Mutating a nanobody against an Achromobacter DUF6984 protein

The target, a DUF6984 family protein from Achromobacter: MMRKLRAAEIGFLKKMIECSGCERKISWPLEDLLVEEMDDGDMGSLSFVSEKSCRALGEDIAKTEFFDKDGILVLVTLSLDNYGDLFEMDVWKTDFSRLIAFPIV

The starting nanobody: QVQLVQSGGGLVQAGGSLRLSCAASVRDFSGYSFGWYRQAPGKQRELVADISSRGTTFYADSGKGRFTISRDNAKNTVYLQMNRLKPEDTAVYYCHARRKFSREDMAWGQGTQVTVSS

The site is a set of target strands and their neighboring loops. It offers nonpolar surface at Leu75, Trp92 and Phe96, acidic groups at Asp60, Glu88 and Asp90, and a positive charge at Lys63. The nanobody starts with CDR2 against target Asp60, Lys63 and Leu75, while CDR3 spans from target Met38 to Trp92, and framework residues help cover target Trp92 and Phe96.

Numbering is sequential along each chain, with no antibody scheme. All structures and effects here are computed predictions, not measurements. Each mutant is made from the baseline, meaning the best design so far.

With F58M in place, the binder is predicted to underperform the baseline. Binder Phe58, in CDR2, rests against target Lys63 and Leu75, and methionine reaches the same residues. Elsewhere, binder Lys64 gains a salt bridge to target Glu65, and binder Phe101 loses touch with target Glu88. A flexible chain probably fills the space at position 58 less well than a flat ring.

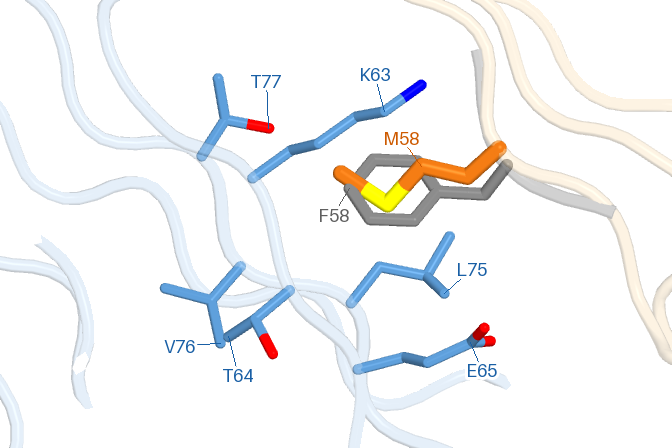
F58M near target Lys63, Glu65 and Leu75, with the old side chain in gray, the new one in orange and target residues in blue. Each close-up shows one of several predicted models, with close polar atoms joined by dashes; some don't hold up in repeat predictions, and the text doesn't count them.

Bottom line on F58I: much poorer predicted binding. Isoleucine keeps the position hydrophobic, but the binder no longer settles into a reliable pose, so there are no new contacts to read. Greasiness alone apparently does not satisfy target Lys63 and Leu75.

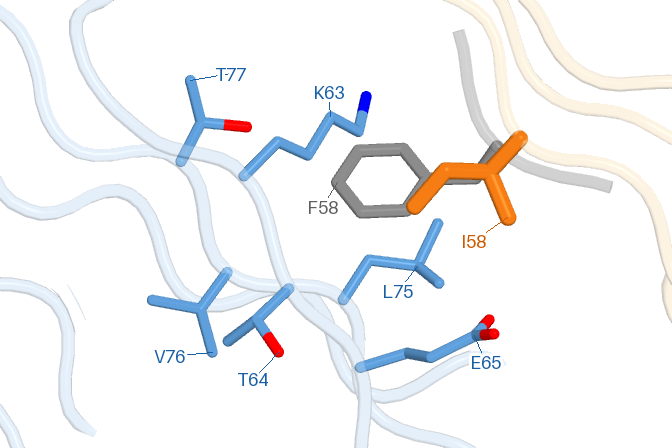
F58I beside target Lys63, Leu75 and Thr77.

Mutant S53Y/T56D shows greatly diminished binding in the prediction. In CDR2, Tyr53 leans on target Leu57, which serine only grazed. Binder Thr56 had hydrogen-bonded to target Asp60; Asp56 forms a salt bridge with target Lys63 but puts a negative charge beside Asp60. Binder Leu47 and Asp50 also shift from target Leu75 to Trp92. Charge repulsion is a plausible cause, though neither mutation is tested alone.

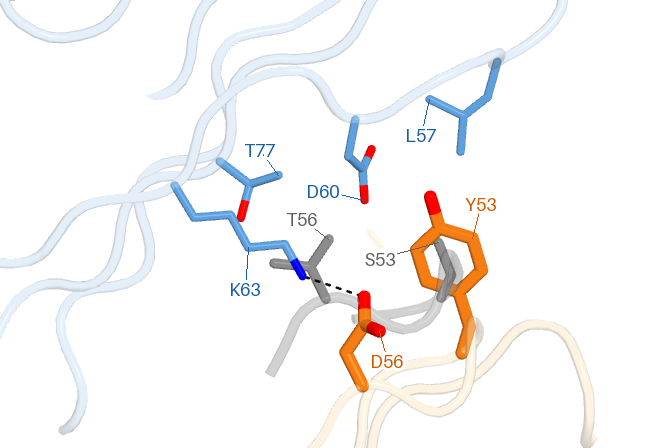
S53Y/T56D with target Leu57, Asp60 and Lys63.

In the F58R/R98H variant, the binder's modelled hold on the target is far weaker. A charged chain replaces the ring on target Lys63 and Leu75, while CDR3 gives up the arginine lying against target Trp92. No trustworthy pose emerges, and either change could be responsible.

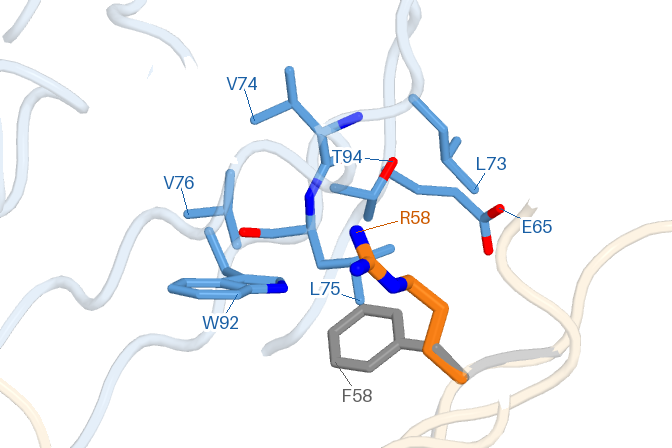
F58R laid onto the earlier design's pose, near target Leu75, Trp92 and Thr94.

The computed effect of S52T/F58I on binding is strongly unfavorable. Binder Ser52, in CDR2, hydrogen-bonds to target Asp60. Threonine retains a hydroxyl, but the placement is too uncertain to tell whether that bond survives. F58I does comparable damage alone, so this says little about Thr52.

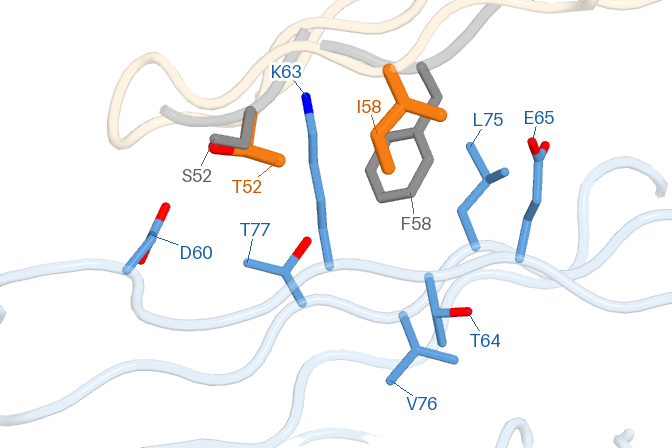
S52T/F58I with target Asp60, Lys63 and Leu75.

With S52N/R54I in place, the binder is expected to fall far short of the baseline. Binder Arg54, also in CDR2, lies along target Leu57 and Asp60 and hydrogen-bonds to the backbone of target Gly58. An isoleucine side chain offers neither that bond nor a positive charge, and Asn52 may disturb the neighboring bond to Asp60. Without a dependable pose, both explanations remain guesses.

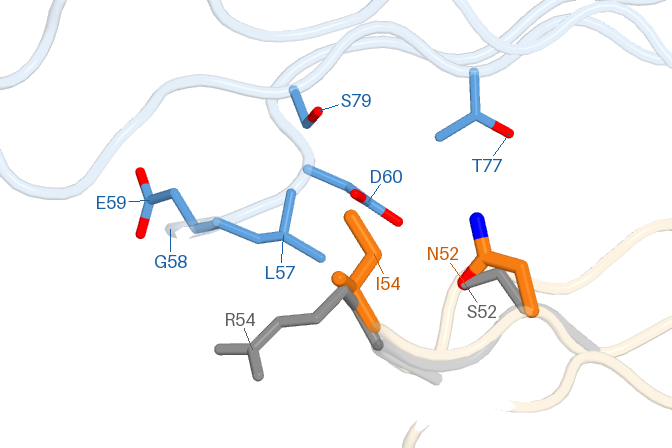
S52N/R54I laid onto the earlier design's pose, beside target Leu57, Gly58 and Asp60.

Bottom line on R98K: far poorer computed binding, with no well-defined complex. Lysine preserves the charge of binder Arg98 but lacks its flat guanidinium group. That group is well suited to lying against an aromatic ring, which suggests that shape matters at target Trp92.

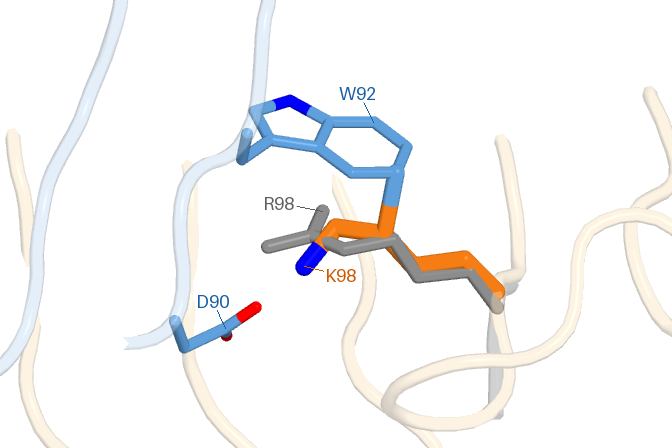
R98K next to target Asp90 and Trp92.

For mutant F58L, predicted target binding is sharply diminished. Leucine lacks the beta branch of isoleucine, yet it too leaves the binder without a convincing placement. The shared problem therefore seems to be loss of the ring against target Lys63 and Leu75.

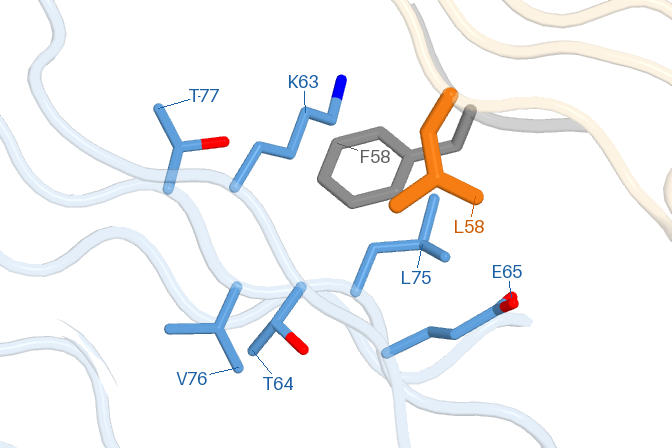
F58L beside target Lys63, Leu75 and Thr77.

In the F58I/F101Y variant, the predicted hold on the target is much weaker. Binder Phe101, in CDR3, touches target Met38, Ser45 and Glu88, and tyrosine adds a hydroxyl to that ring. The pose is unresolved, and F58I could account for the loss by itself.

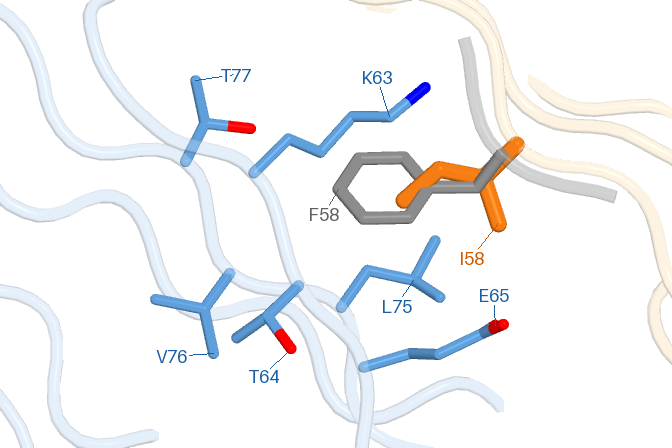
F58I with target Lys63, Glu65 and Leu75.

T57E/F58Y comes out as strongly unfavorable for modelled binding. Binder Thr57 hydrogen-bonds to target Lys63 through its backbone, which glutamate could also do in principle, and Tyr58 remains aromatic. Even so, no reliable arrangement is found. The added charge or the added hydroxyl may be poorly accommodated, but the pair cannot be separated.

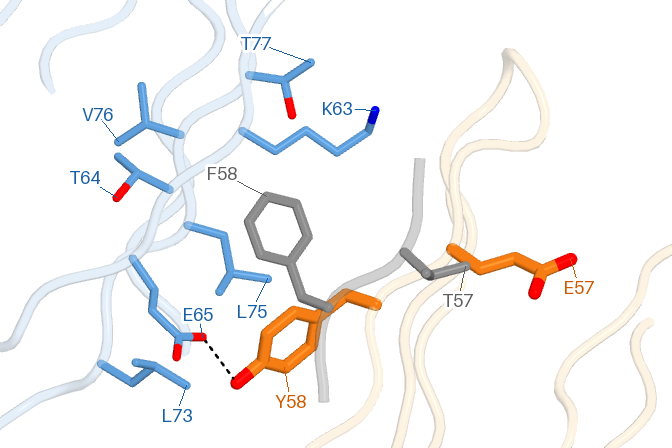
T57E/F58Y near target Lys63, Glu65 and Leu75.

With F101G in place, the binder is predicted to outperform the baseline. The ring that sat on target Met38, Ser45 and Glu88 is gone, and Gly101 only brushes target Met38 and Asp39. Contacts do not explain the gain; perhaps glycine lets CDR3 adopt a more comfortable shape. F101G is carried forward.

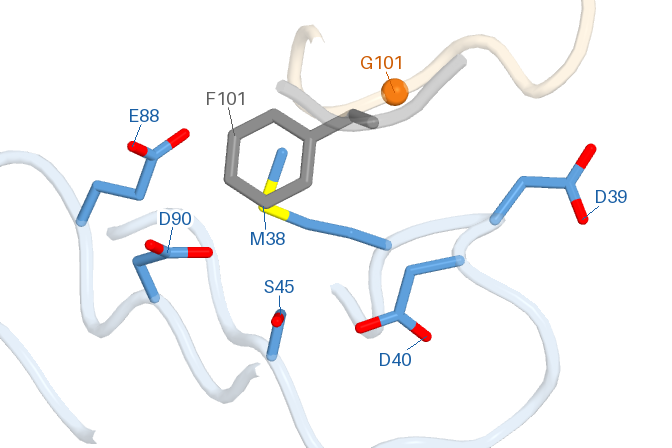
F101G with target Met38, Asp39, Ser45 and Glu88.

Bottom line on G101Y/S102R: poorer predicted binding. Binder Tyr101 restores packing against target Met38, but Arg102 finds no stable partner, whereas serine lightly touched target Asp39. Binder Met106 also loses contact with target Phe96. The result fits a preference for little bulk in this part of CDR3, although both mutations may contribute.

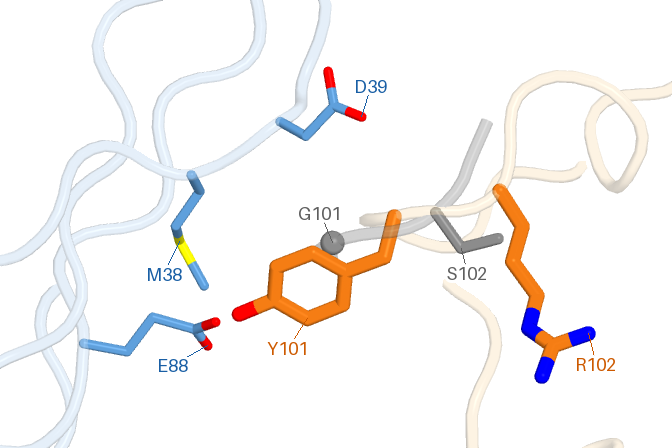
G101Y/S102R near target Met38, Asp39 and Glu88.

Mutant T56L/T57V has enhanced computed binding. Binder Leu56 trades the hydrogen bond to target Asp60 for packing along target Asp60, Ile61, Ala62 and Lys63. Position 57 loses its backbone bond and now only skims Lys63. Meanwhile, binder Asp50 gains a salt bridge to that lysine, and binder Arg54 bonds to the backbone of target Leu57. CDR2 seems to seat better overall, and both mutations join the baseline.

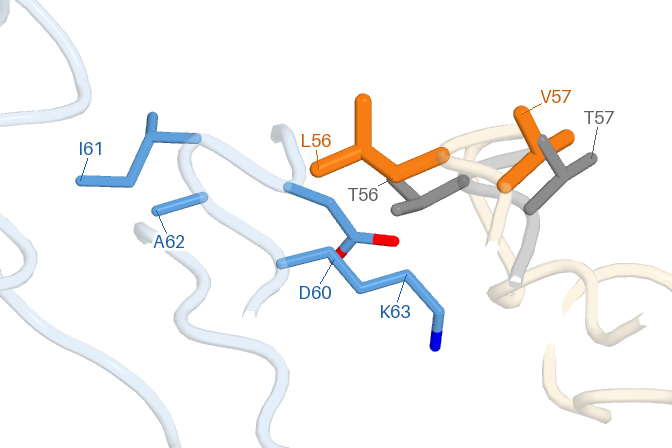
T56L/T57V along target Asp60, Ile61, Ala62 and Lys63.

In the S53T/L56T variant, the expected hold on the target is far weaker. Binder Thr53 stays at the fringe, near target Leu57. Thr56 recovers its hydrogen bond to target Asp60 but gives up leucine's broader packing. Binder Arg54 loses hydrogen bonds to target Leu57 and Asp60, and binder Asp50 no longer presses against target Lys63. The loop probably fits less snugly, with neither mutation singled out.

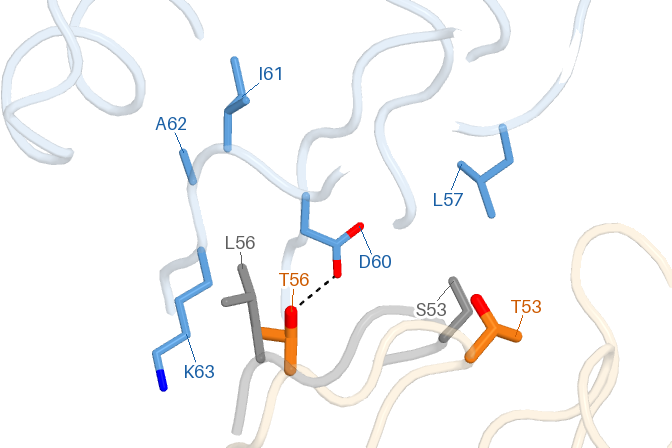
S53T/L56T with target Leu57, Asp60 and Lys63.

The predicted effect of S52R/L56T on binding is favorable. Where binder Ser52 bonded to target Asp60, Arg52 reaches across target Leu75 and Thr77 to form a salt bridge with target Asp90. It also hydrogen-bonds to Thr77 and to the backbones of Leu75 and Asp90. Binder Thr56 gives up leucine's spread along the target but bonds to Asp60 and touches Lys63 and Thr77.

Around them, binder Val57 gains a backbone bond to target Lys63, binder Phe58 reaches target Thr77, and binder Lys100 pairs with target Asp40, while binder Asp50 loses its bridge to Lys63. Arginine's length and hydrogen-bonding capacity look well suited here, though the gain may depend on Thr56 taking over at Asp60. Both mutations are kept.

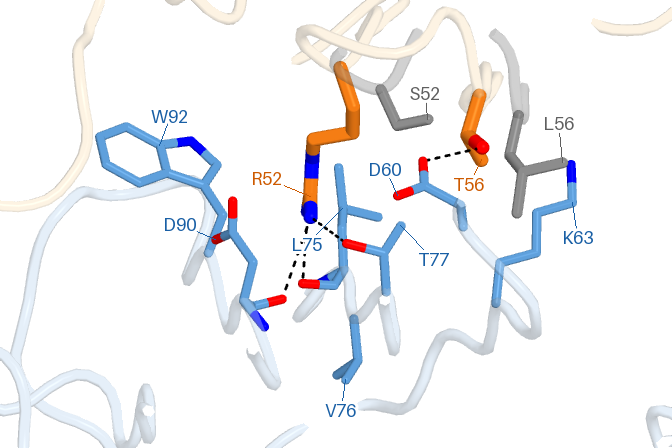
S52R/L56T with target Asp60, Leu75, Thr77 and Asp90.

With S33A/R98V in place, the binder is predicted to do far worse than the baseline. Binder Ser33, in CDR1, only grazes target Asp90, whereas binder Arg98 lies on target Trp92. The mutant has no credible pose. Losing Arg98 is the likelier cause given R98K, but S33A is not tested separately.

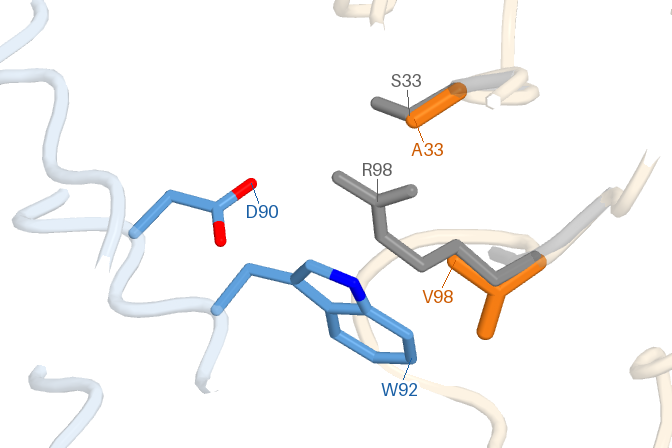
S33A/R98V laid onto the earlier design's pose, near target Asp90 and Trp92.

The best design overall is S52R/T57V/F101G, with position 56 back at its original threonine. Its interface is confidently modelled, and its predicted binding is far better than that of the start.

Its sequence: QVQLVQSGGGLVQAGGSLRLSCAASVRDFSGYSFGWYRQAPGKQRELVADIRSRGTVFYADSGKGRFTISRDNAKNTVYLQMNRLKPEDTAVYYCHARRKGSREDMAWGQGTQVTVSS

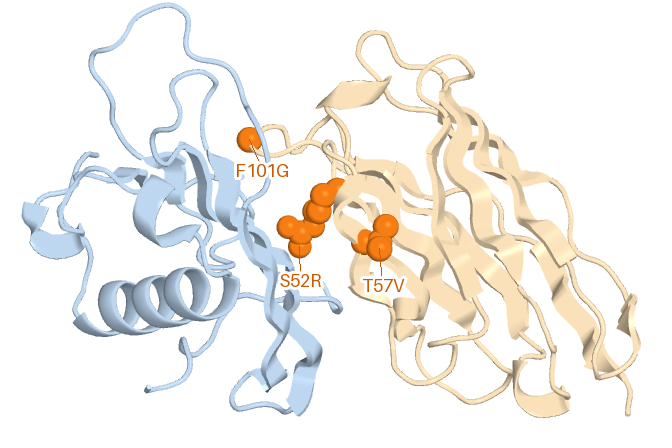
The whole final complex, with the target in pale blue, the binder in pale orange and the side chains that differ from the start as orange spheres.

The predictions favor a binder that covers the target's nonpolar surface with well-matched shapes. On the binder, that means phenylalanine at 58 against target Lys63, Leu75 and Thr77, and arginine at 98 against target Trp92. Binder Tyr37, Leu47, His96, Met106 and Trp108 complete the cover over target Leu75, Trp92 and Phe96, although they are never varied.

Around that core, the predictions favor long, positive side chains facing the target's acids: binder Arg52 at Asp90, Arg54 near Asp60, and Lys100 between Asp40 and Asp90. Binder position 56 depends on its neighbors, with leucine doing well alongside Ser52 and Val57, and threonine alongside Arg52. Glycine is preferred at 101. The changes to avoid are aliphatic replacements for Phe58, substitutions at Arg98 (even lysine) and, more tentatively, bulk at 101 and 102 or an acidic side chain beside target Asp60.